How can one small protein cover a surface that mixes greasy side chains, charged ones and the exposed backbone of a strand? Burying the first is favorable, but the others give up water and need polar partners in return. That was the problem posed by our target, a NUDIX hydrolase domain-containing protein from Sinorhizobium. All structures and binding outcomes here were computed, and none was measured.

The target sequence was: MSPDAQKVLIYATWRGSLLVFDEPDFPEIELQVPGGTIEPGESPEGAARREFFEETGLTLPDTATQFATRDFRYGKGDREICHRRHYFHVALEGEQRQT

The starting minibinder, of 94 residues, was: RIKHFQFRFGNYLIDVVVDDDGDDVRFYFIPTANADDDELRRRRRRSRRMRFATEDELRRRSRISIEITDDDDDTVTVTARDRDGELTVRLDLN

A model of the two together, with the target as the first chain:
């Protein structure tokens, strides 16, 4: 019932493209979106704003909305880990420049 | 209005994004592995790059083909397929 951790993931879109991180030195590693662990006492919305800024340097627009909460289970060693994921979407406006 | 529908296929979470009246349907392929490993994320944060990936790139990297196989006024039917199988999902736009 209780997850081992709670996470936020932010799907930030711009003109149909998704803001992601890749690993140039390891191209086989899959793309990721901004996100991270919700800290004690922090709301999912607060964590989304904090993590988005920490990882992208951008301020999460007030138009961002949570659209899903899902439990995700995976194996780590001989244990099963459960993370509760809170999914946010925001449409970024204007021109965007990649680094 | 923008609506999101999610389903899992293979090692991906497929996010189906539909605008008002279903005029624009987009698919985002989010890997489910390694996203929740805090130690790995911290290490990668120093070596990774931020950019925008197109719907076509996301689809290619997943090696999953997705197509709309039926659409009614109130539903969209999506079929996802990879080398191991297929899944058909009916999405209620109401």
């Amino acid at each position: 019932m209780s997850p081992d951790a709670q996470k936020v993931l932010i799907y930030a879109t711009w003109r149909g493209s998704l803001l992601v991180f890749d690993e140039p030195d390891f191209p086989e590693i899959e793309l990721q979106v901004p996100g991270g662990t919700i800290e004690p006492g922090e709301s999912p919305e607060g964590a989304a704003r904090r993590e988005f800024f920490e990882e992208t340097g951008l301020t999460l627009p007030d138009t961002a909305t949570q659209f899903a909460t899902r439990d995700f289970r995976y194996g780590k060693g001989d244990r099963e880990i459960c993370h509760r994921r809170h999914y946010f979407h925001v449409a970024l406006e204007g021109e965007q420049r990649q680094t | 209005r923008i609506k999101h529908f999610q389903f899992r296929f293979g090692n991906y979470l497929i996010d189906v994004v539909v605008d008002d009246d279903g005029d624009d349907v987009r698919f985002y392929f989010i890997p489910t592995a390694n996203a929740d490993d805090d130690e790995l994320r911290r290490r990668r944060r120093r070596s990774r790059r931020m950019r925008f990936a197109t719907e076509d790139e996301l689809r290619r990297r997943s090696r999953i083909s997705i197509e709309i196989t039926d659409d009614d006024d109130d539903t969209v039917t999506v079929t996802a397929r990879d080398r191991d199988g297929e899944l058909t999902v009916r999405l209620d736009l109401n």

Each variant was made from the best design so far, the incumbent, and compared with it.

The first variant modeled was R48V+L58Y, and it appeared to impair binding severely. Binder Arg48 had lain against target Phe21 and formed a salt bridge with Glu55, while binder Leu58 touched target Leu18. Valine removed the charge and tyrosine added bulk, but with no reliable placement of the binder, neither could be singled out.

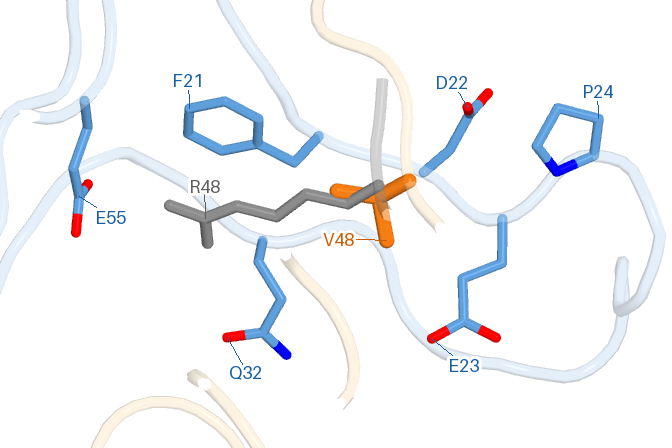
R48V is shown near target Phe21 and Glu55, with the old side chain gray, the new one orange and target residues blue. Here and below, any dashes link polar atoms that lie close in one sampled model; some don't hold up in repeat predictions, and the text doesn't count them.

Upon Q6K+R8G+M50F, the complex was predicted to form about as readily, and the incumbent stayed. Binder Phe50 kept methionine's neighbors and also reached target Leu58 and Thr99. Binder Lys6 still met target Phe67, but Gly8 gave up target Phe72. The binder shifted, and gains may have offset losses.

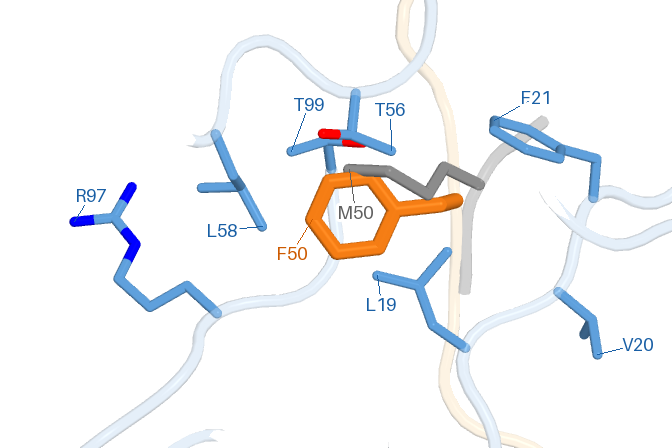
M50F is shown among target Leu19, Phe21, Thr56 and Thr99.

With R26M+R61M engineered in, the target was expected to find the binder a far looser partner. Binder Arg26 had rested on target Gly16, and binder Arg61 had hydrogen-bonded to the backbone of target Pro27 and Ile29. A methionine side chain cannot donate such bonds, which may be why no dependable complex emerged.

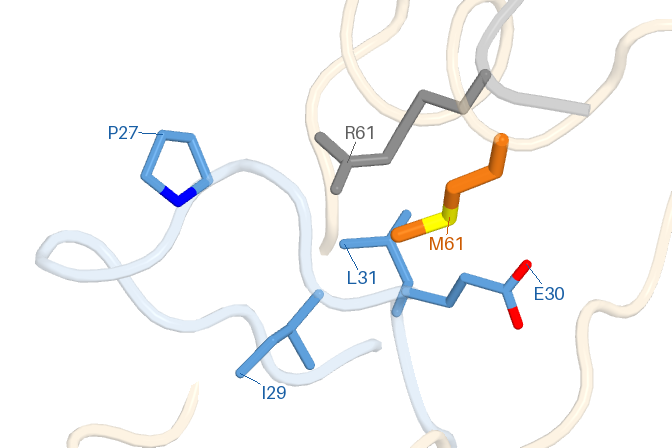
R61M is overlaid on the earlier pose beside target Pro27 and Ile29.

Modeling R48E+R61F suggested greatly impaired binding, with no trustworthy docking. Glutamate put a negative charge where the binder had paired with target Glu55, and phenylalanine could not replace the hydrogen bonds of binder Arg61. Either substitution could have done the damage.

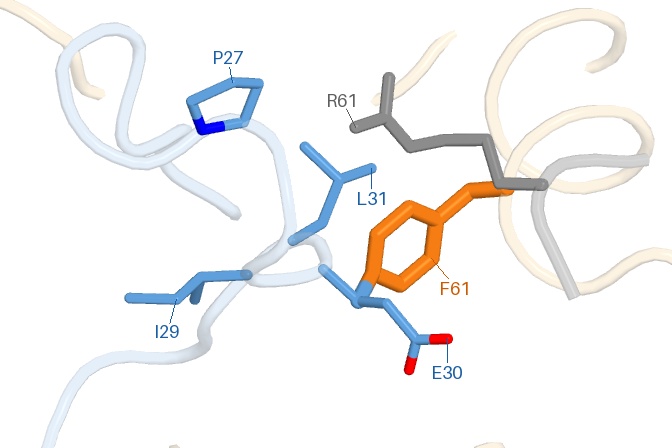
R61F is shown beside target Pro27, Ile29 and Leu31.

Upon D36T+R48W+F52D, the computed complex formed far less readily, and its geometry was uncertain. Binder Asp36 and Arg48 had made salt bridges with target Arg85 and Glu55, respectively, and both became neutral. Binder Phe52 had nestled against target Trp14, Leu19 and Leu92, a greasy patch probably ill suited to aspartate.

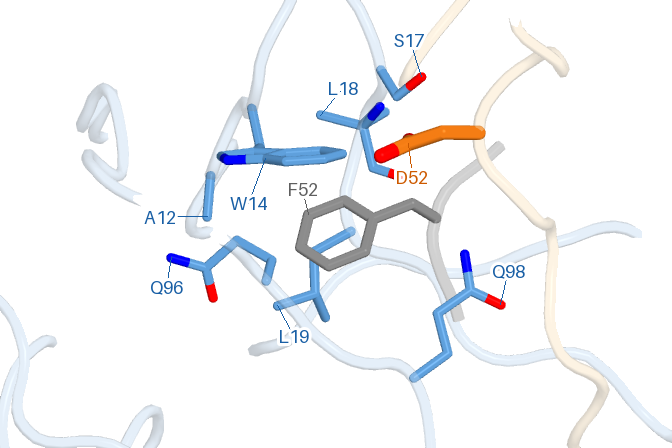
F52D is overlaid on the earlier pose near target Trp14 and Leu19.

Next came R26Y+R51G, which in the model enhanced binding greatly and became the incumbent. Binder Tyr26 stayed on target Gly16. In the binder's fourth strand, Gly51 lost arginine's salt bridge to target Asp22 but kept the backbone hydrogen bond to Val20. Elsewhere, binder Ile2 gained target Phe67 and His89. These contacts did not readily explain so large a gain.

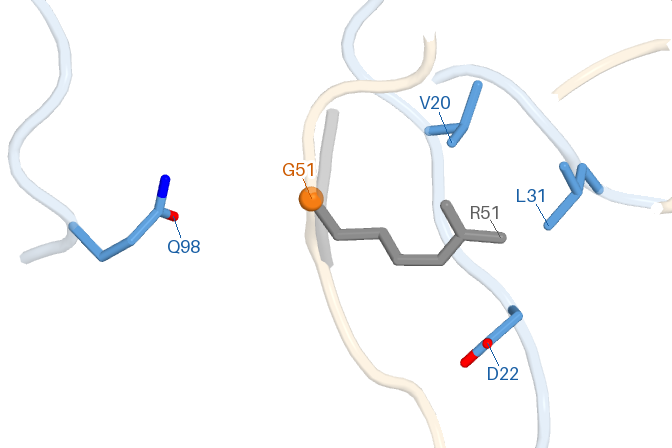
R51G is shown beside target Val20 and Asp22.

Carrying Q6I+R48K, the binder was predicted to be a much looser partner, with no well-defined position. Binder Gln6 had hydrogen-bonded to target Tyr87, which isoleucine's side chain cannot do. Lysine kept the charge facing target Glu55 but lacked arginine's broad, flat tip. Preserving that charge was not enough, at least alongside Ile6.

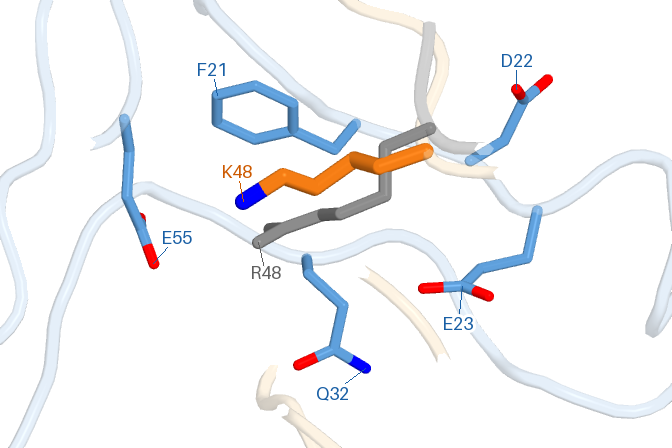
R48K is shown near target Phe21, Glu23 and Glu55.

When R49F+F52S+T54E was modeled, binding appeared badly impaired and no credible arrangement remained. Binder Arg49 had paired with target Asp22, binder Phe52 had covered the target's Trp14 patch, and binder Thr54 had only grazed the surface. Losing both a salt bridge and an aromatic anchor was a plausible cause.

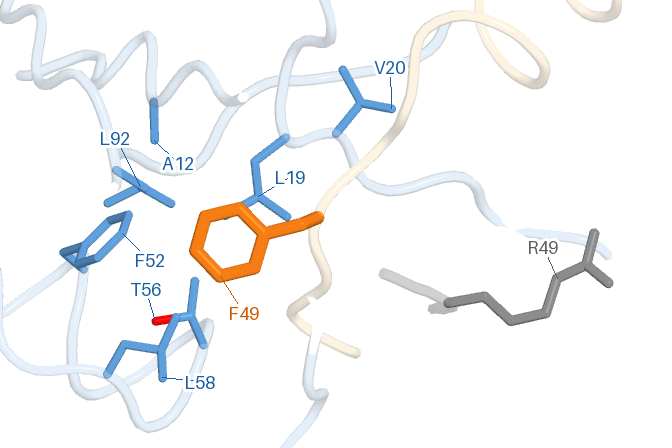
R49F is overlaid on the earlier pose, with target Leu19, Val20 and Thr56 drawn.

Upon R61Q+V76A, the complex was predicted to form much less readily. Binder Gln61 still touched target Leu31 but lost the salt bridge that arginine made with target Asp22 in this incumbent. Binder position 76 had no consistent target contact before or after. That pointed toward the lost charge, although alanine might also have weakened the binder's own fold.

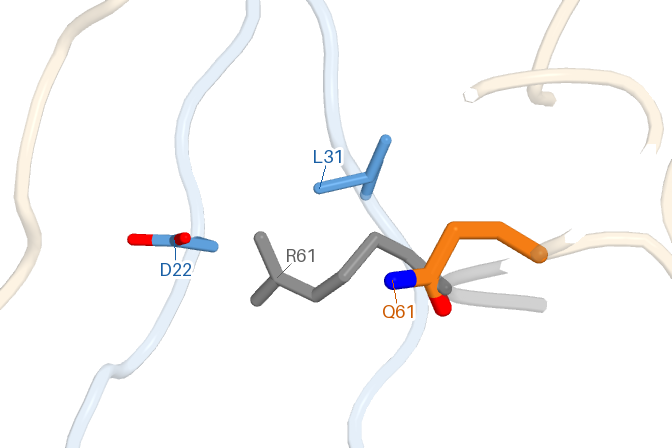
R61Q is shown beside target Asp22 and Leu31.

With I2V+V17G+D36E built in, the target was expected to find a far looser partner, one the model could not place reliably. Binder Ile2 and Val17 had together covered target Tyr11, Phe67 and His89, whereas binder Asp36 now merely brushed target Gln32. The smaller side chains probably uncovered that aromatic surface, and glycine may have destabilized the binder's second strand.

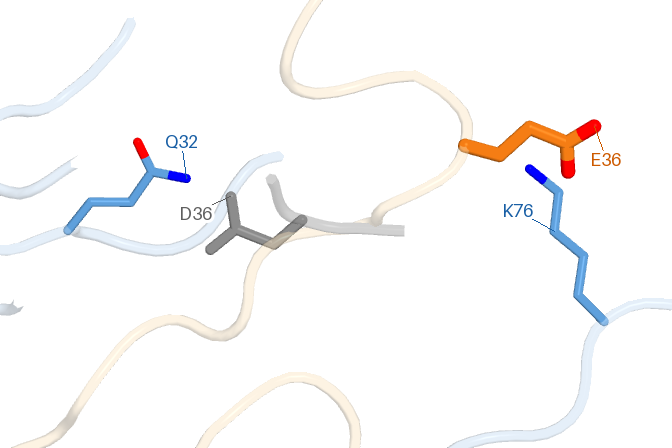
D36E is overlaid on the earlier pose near target Gln32 and Lys76.

The next variant modeled, Y28F+M50Q, appeared to enhance binding and became the incumbent. Binder Phe28 kept tyrosine's contacts with target Thr13, Gly16, Ser17 and Leu18, so the hydroxyl seemed dispensable. Binder Gln50 held target Phe21 and Thr56 but let go of Leu19. A less polar ring may have been easier to bury, though no new contact explained the gain.

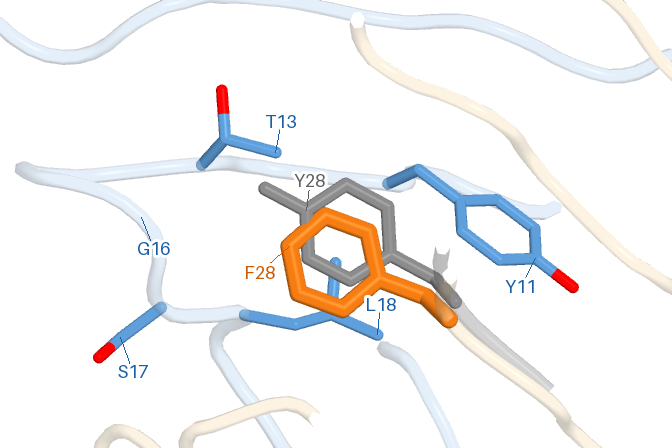
Y28F is shown against target Thr13, Gly16, Ser17 and Leu18.

Upon Q6V+R41E, the predicted complex formed far less readily and had no settled geometry. Valine could not supply the hydrogen bond from binder Gln6 to target Tyr87. Arg41, in the binder's first helix, had only lightly touched the target around Val33 and Glu55, but a glutamate there may have been repelled by Glu55.

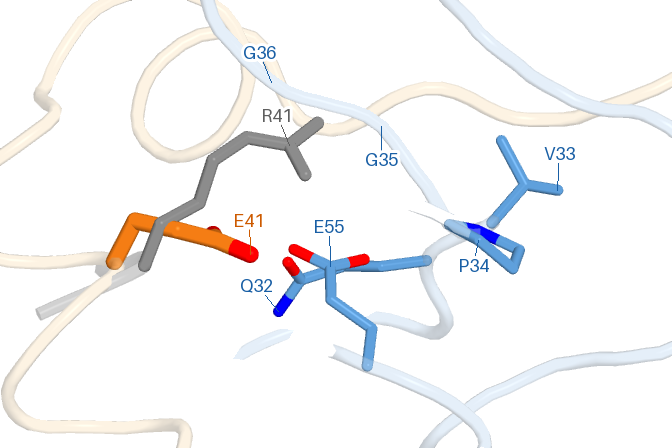
R41E is shown near target Val33, Gly35 and Glu55.

Introducing N34Q+R63Y made the binder a much looser partner in the prediction, leaving its placement unresolved. Both positions lay in binder loops: Asn34 had touched target Tyr74, and Arg63 had lain along target Glu28 and Glu30. Removing a positive charge beside those acids may have hurt, as may the extra length of glutamine.

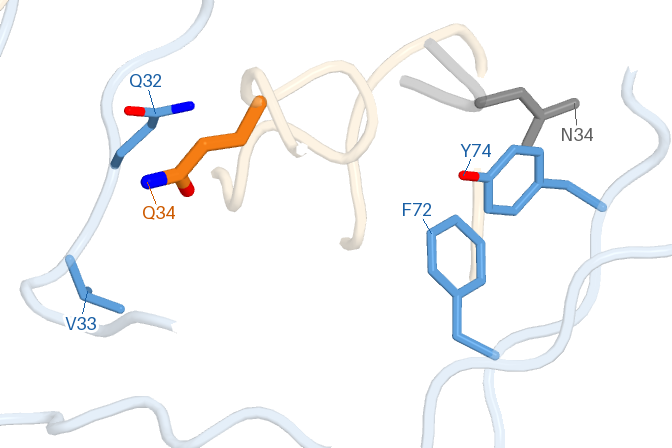
N34Q is overlaid on the earlier pose near target Gln32 and Tyr74.

Modeling H4L+D19L+P31L indicated enhanced binding, and this variant became the incumbent. Binder Leu4 kept target Ala68, Arg70 and Tyr87, left Phe67 and added a backbone hydrogen bond with Arg70. Binder Leu19 settled on target Thr13, which aspartate had scarcely reached. Binder Leu31 gained a backbone hydrogen bond with target Gln32, perhaps because replacing proline freed an amide. Any of these could have contributed.

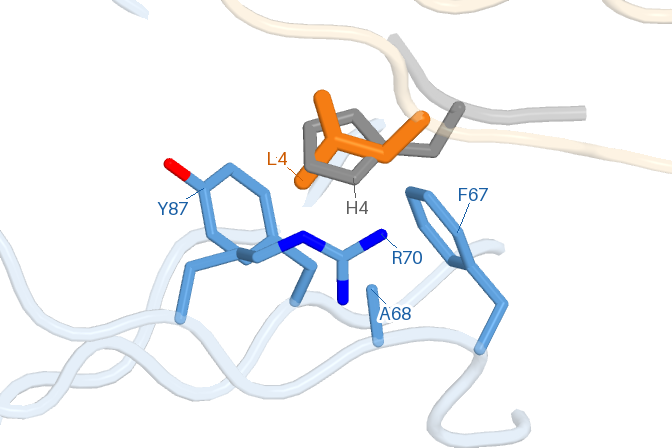
H4L is shown among target Phe67, Ala68, Arg70 and Tyr87.

Upon A35G+R63Q, the modeled complex formed about as readily, so the incumbent stayed. Binder position 35 remained marginal, while Gln63 preserved the contacts with target Glu28 and Glu30 and added a hydrogen bond to the Glu28 backbone. Charge at binder position 63 thus seemed optional, suggesting that N34Q+R63Y had suffered from the ring or from Gln34.

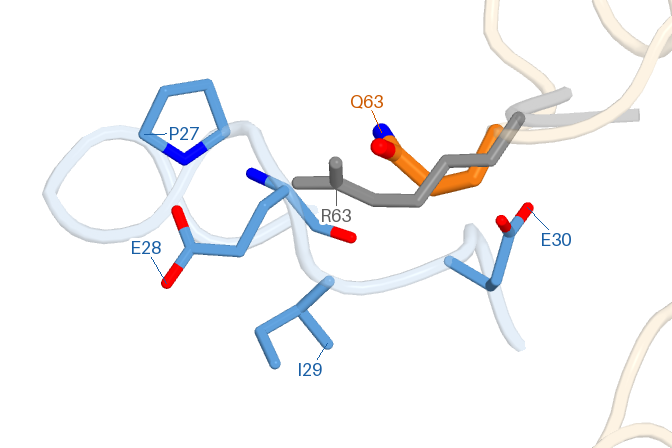
R63Q is shown beside target Glu28 and Glu30.

With D15F+Q50R engineered in, the target was expected to find the binder a far looser partner. Binder Asp15 had made a salt bridge with target Arg85 and a hydrogen bond with Tyr87; phenylalanine touched both but made neither bond. Binder Arg50 gained hydrogen bonds to target Thr56 and Thr99, leaving the lost aspartate as the likelier, though unproven, cause.

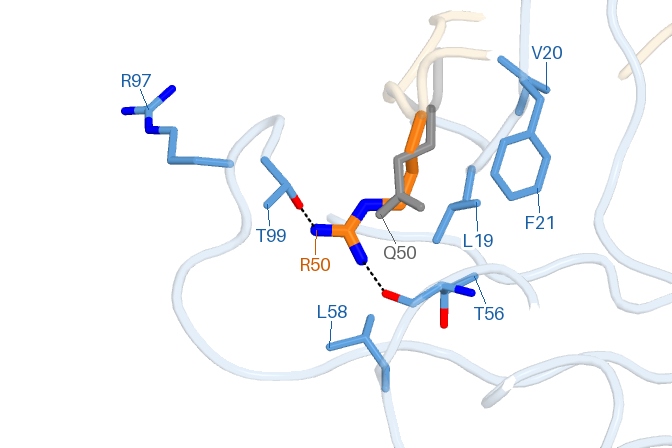
Q50R is shown among target Phe21, Thr56 and Thr99.

As modeled, R49Q+L58Q appeared to impair binding. Binder Gln49 kept the backbone pairing with target Asp22 but lost the salt bridge. In the binder's second helix, Gln58 only skimmed target Leu18 and Leu31, where leucine had sat snugly. Both charge pairing and hydrophobic burial probably suffered.

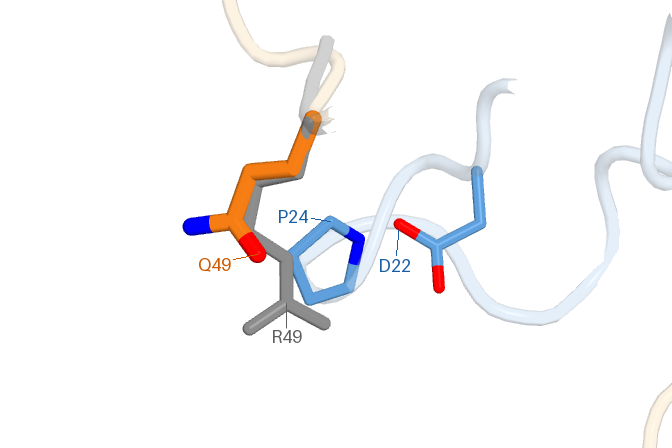
R49Q is shown beside target Asp22 and Pro24.

Upon T32I+F52A, the complex was predicted to form less readily. Binder Ile32 lost threonine's hydrogen bond to target Arg85 and its contact with Phe72. Binder Ala52 no longer reached target Trp14, Leu19 or Leu92, presumably leaving that patch poorly covered.

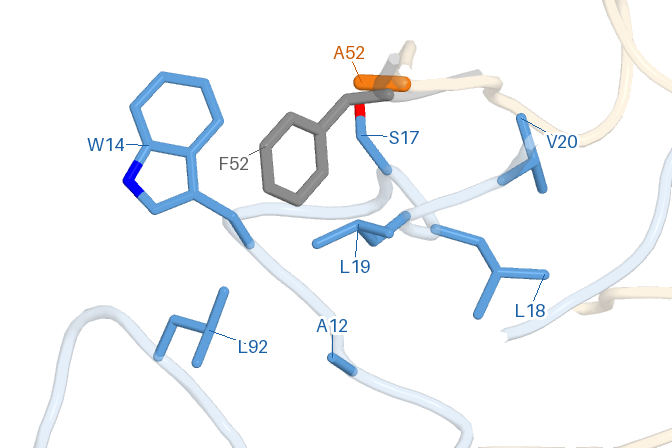
F52A is shown near target Trp14, Leu19 and Leu92.

The best design overall therefore carried H4L+D19L+R26Y+Y28F+P31L+M50Q+R51G. It was predicted to bind far better than the start, through a confidently modeled interface.

Its sequence was: RIKLFQFRFGNYLIDVVVLDDGDDVYFFFILTANADDDELRRRRRRSRRQGFATEDELRRRSRISIEITDDDDDTVTVTARDRDGELTVRLDLN

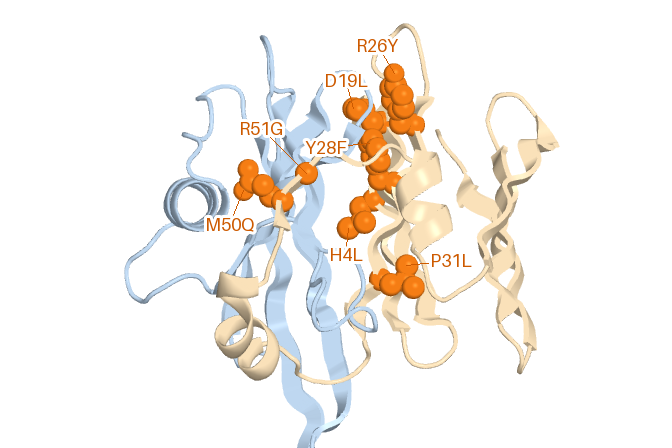
The final complex is shown with the target pale blue, the binder pale orange and side chains differing from the start as orange spheres.

So what did this target want? Because substitutions always came in groups, the lessons for single positions were inferences. The predictions favored a binder strand, spanning positions 49 to 53, paired through its backbone with target Leu18, Val20 and Asp22. On that strand, glycine sufficed at 51, while 52 seemed to need a large hydrophobic ring. They also favored nonpolar binder side chains at 2, 4, 17, 19, 31 and 58, with aromatic rings at 26 and 28.

Around that packing, the predictions favored matched polar partners: binder arginines at 41 and 48 for target Glu55 and at 49 and 61 for target Asp22, and binder Gln6, Asp15 and Thr32 for the target's Arg85 and Tyr87. Binder positions 50 and 63 both accepted glutamine. What the predictions disfavored was removing or reversing those paired charges, trading hydrogen-bonding side chains at Arg85 and Tyr87 for greasy ones, and making the hydrophobic anchors small or polar.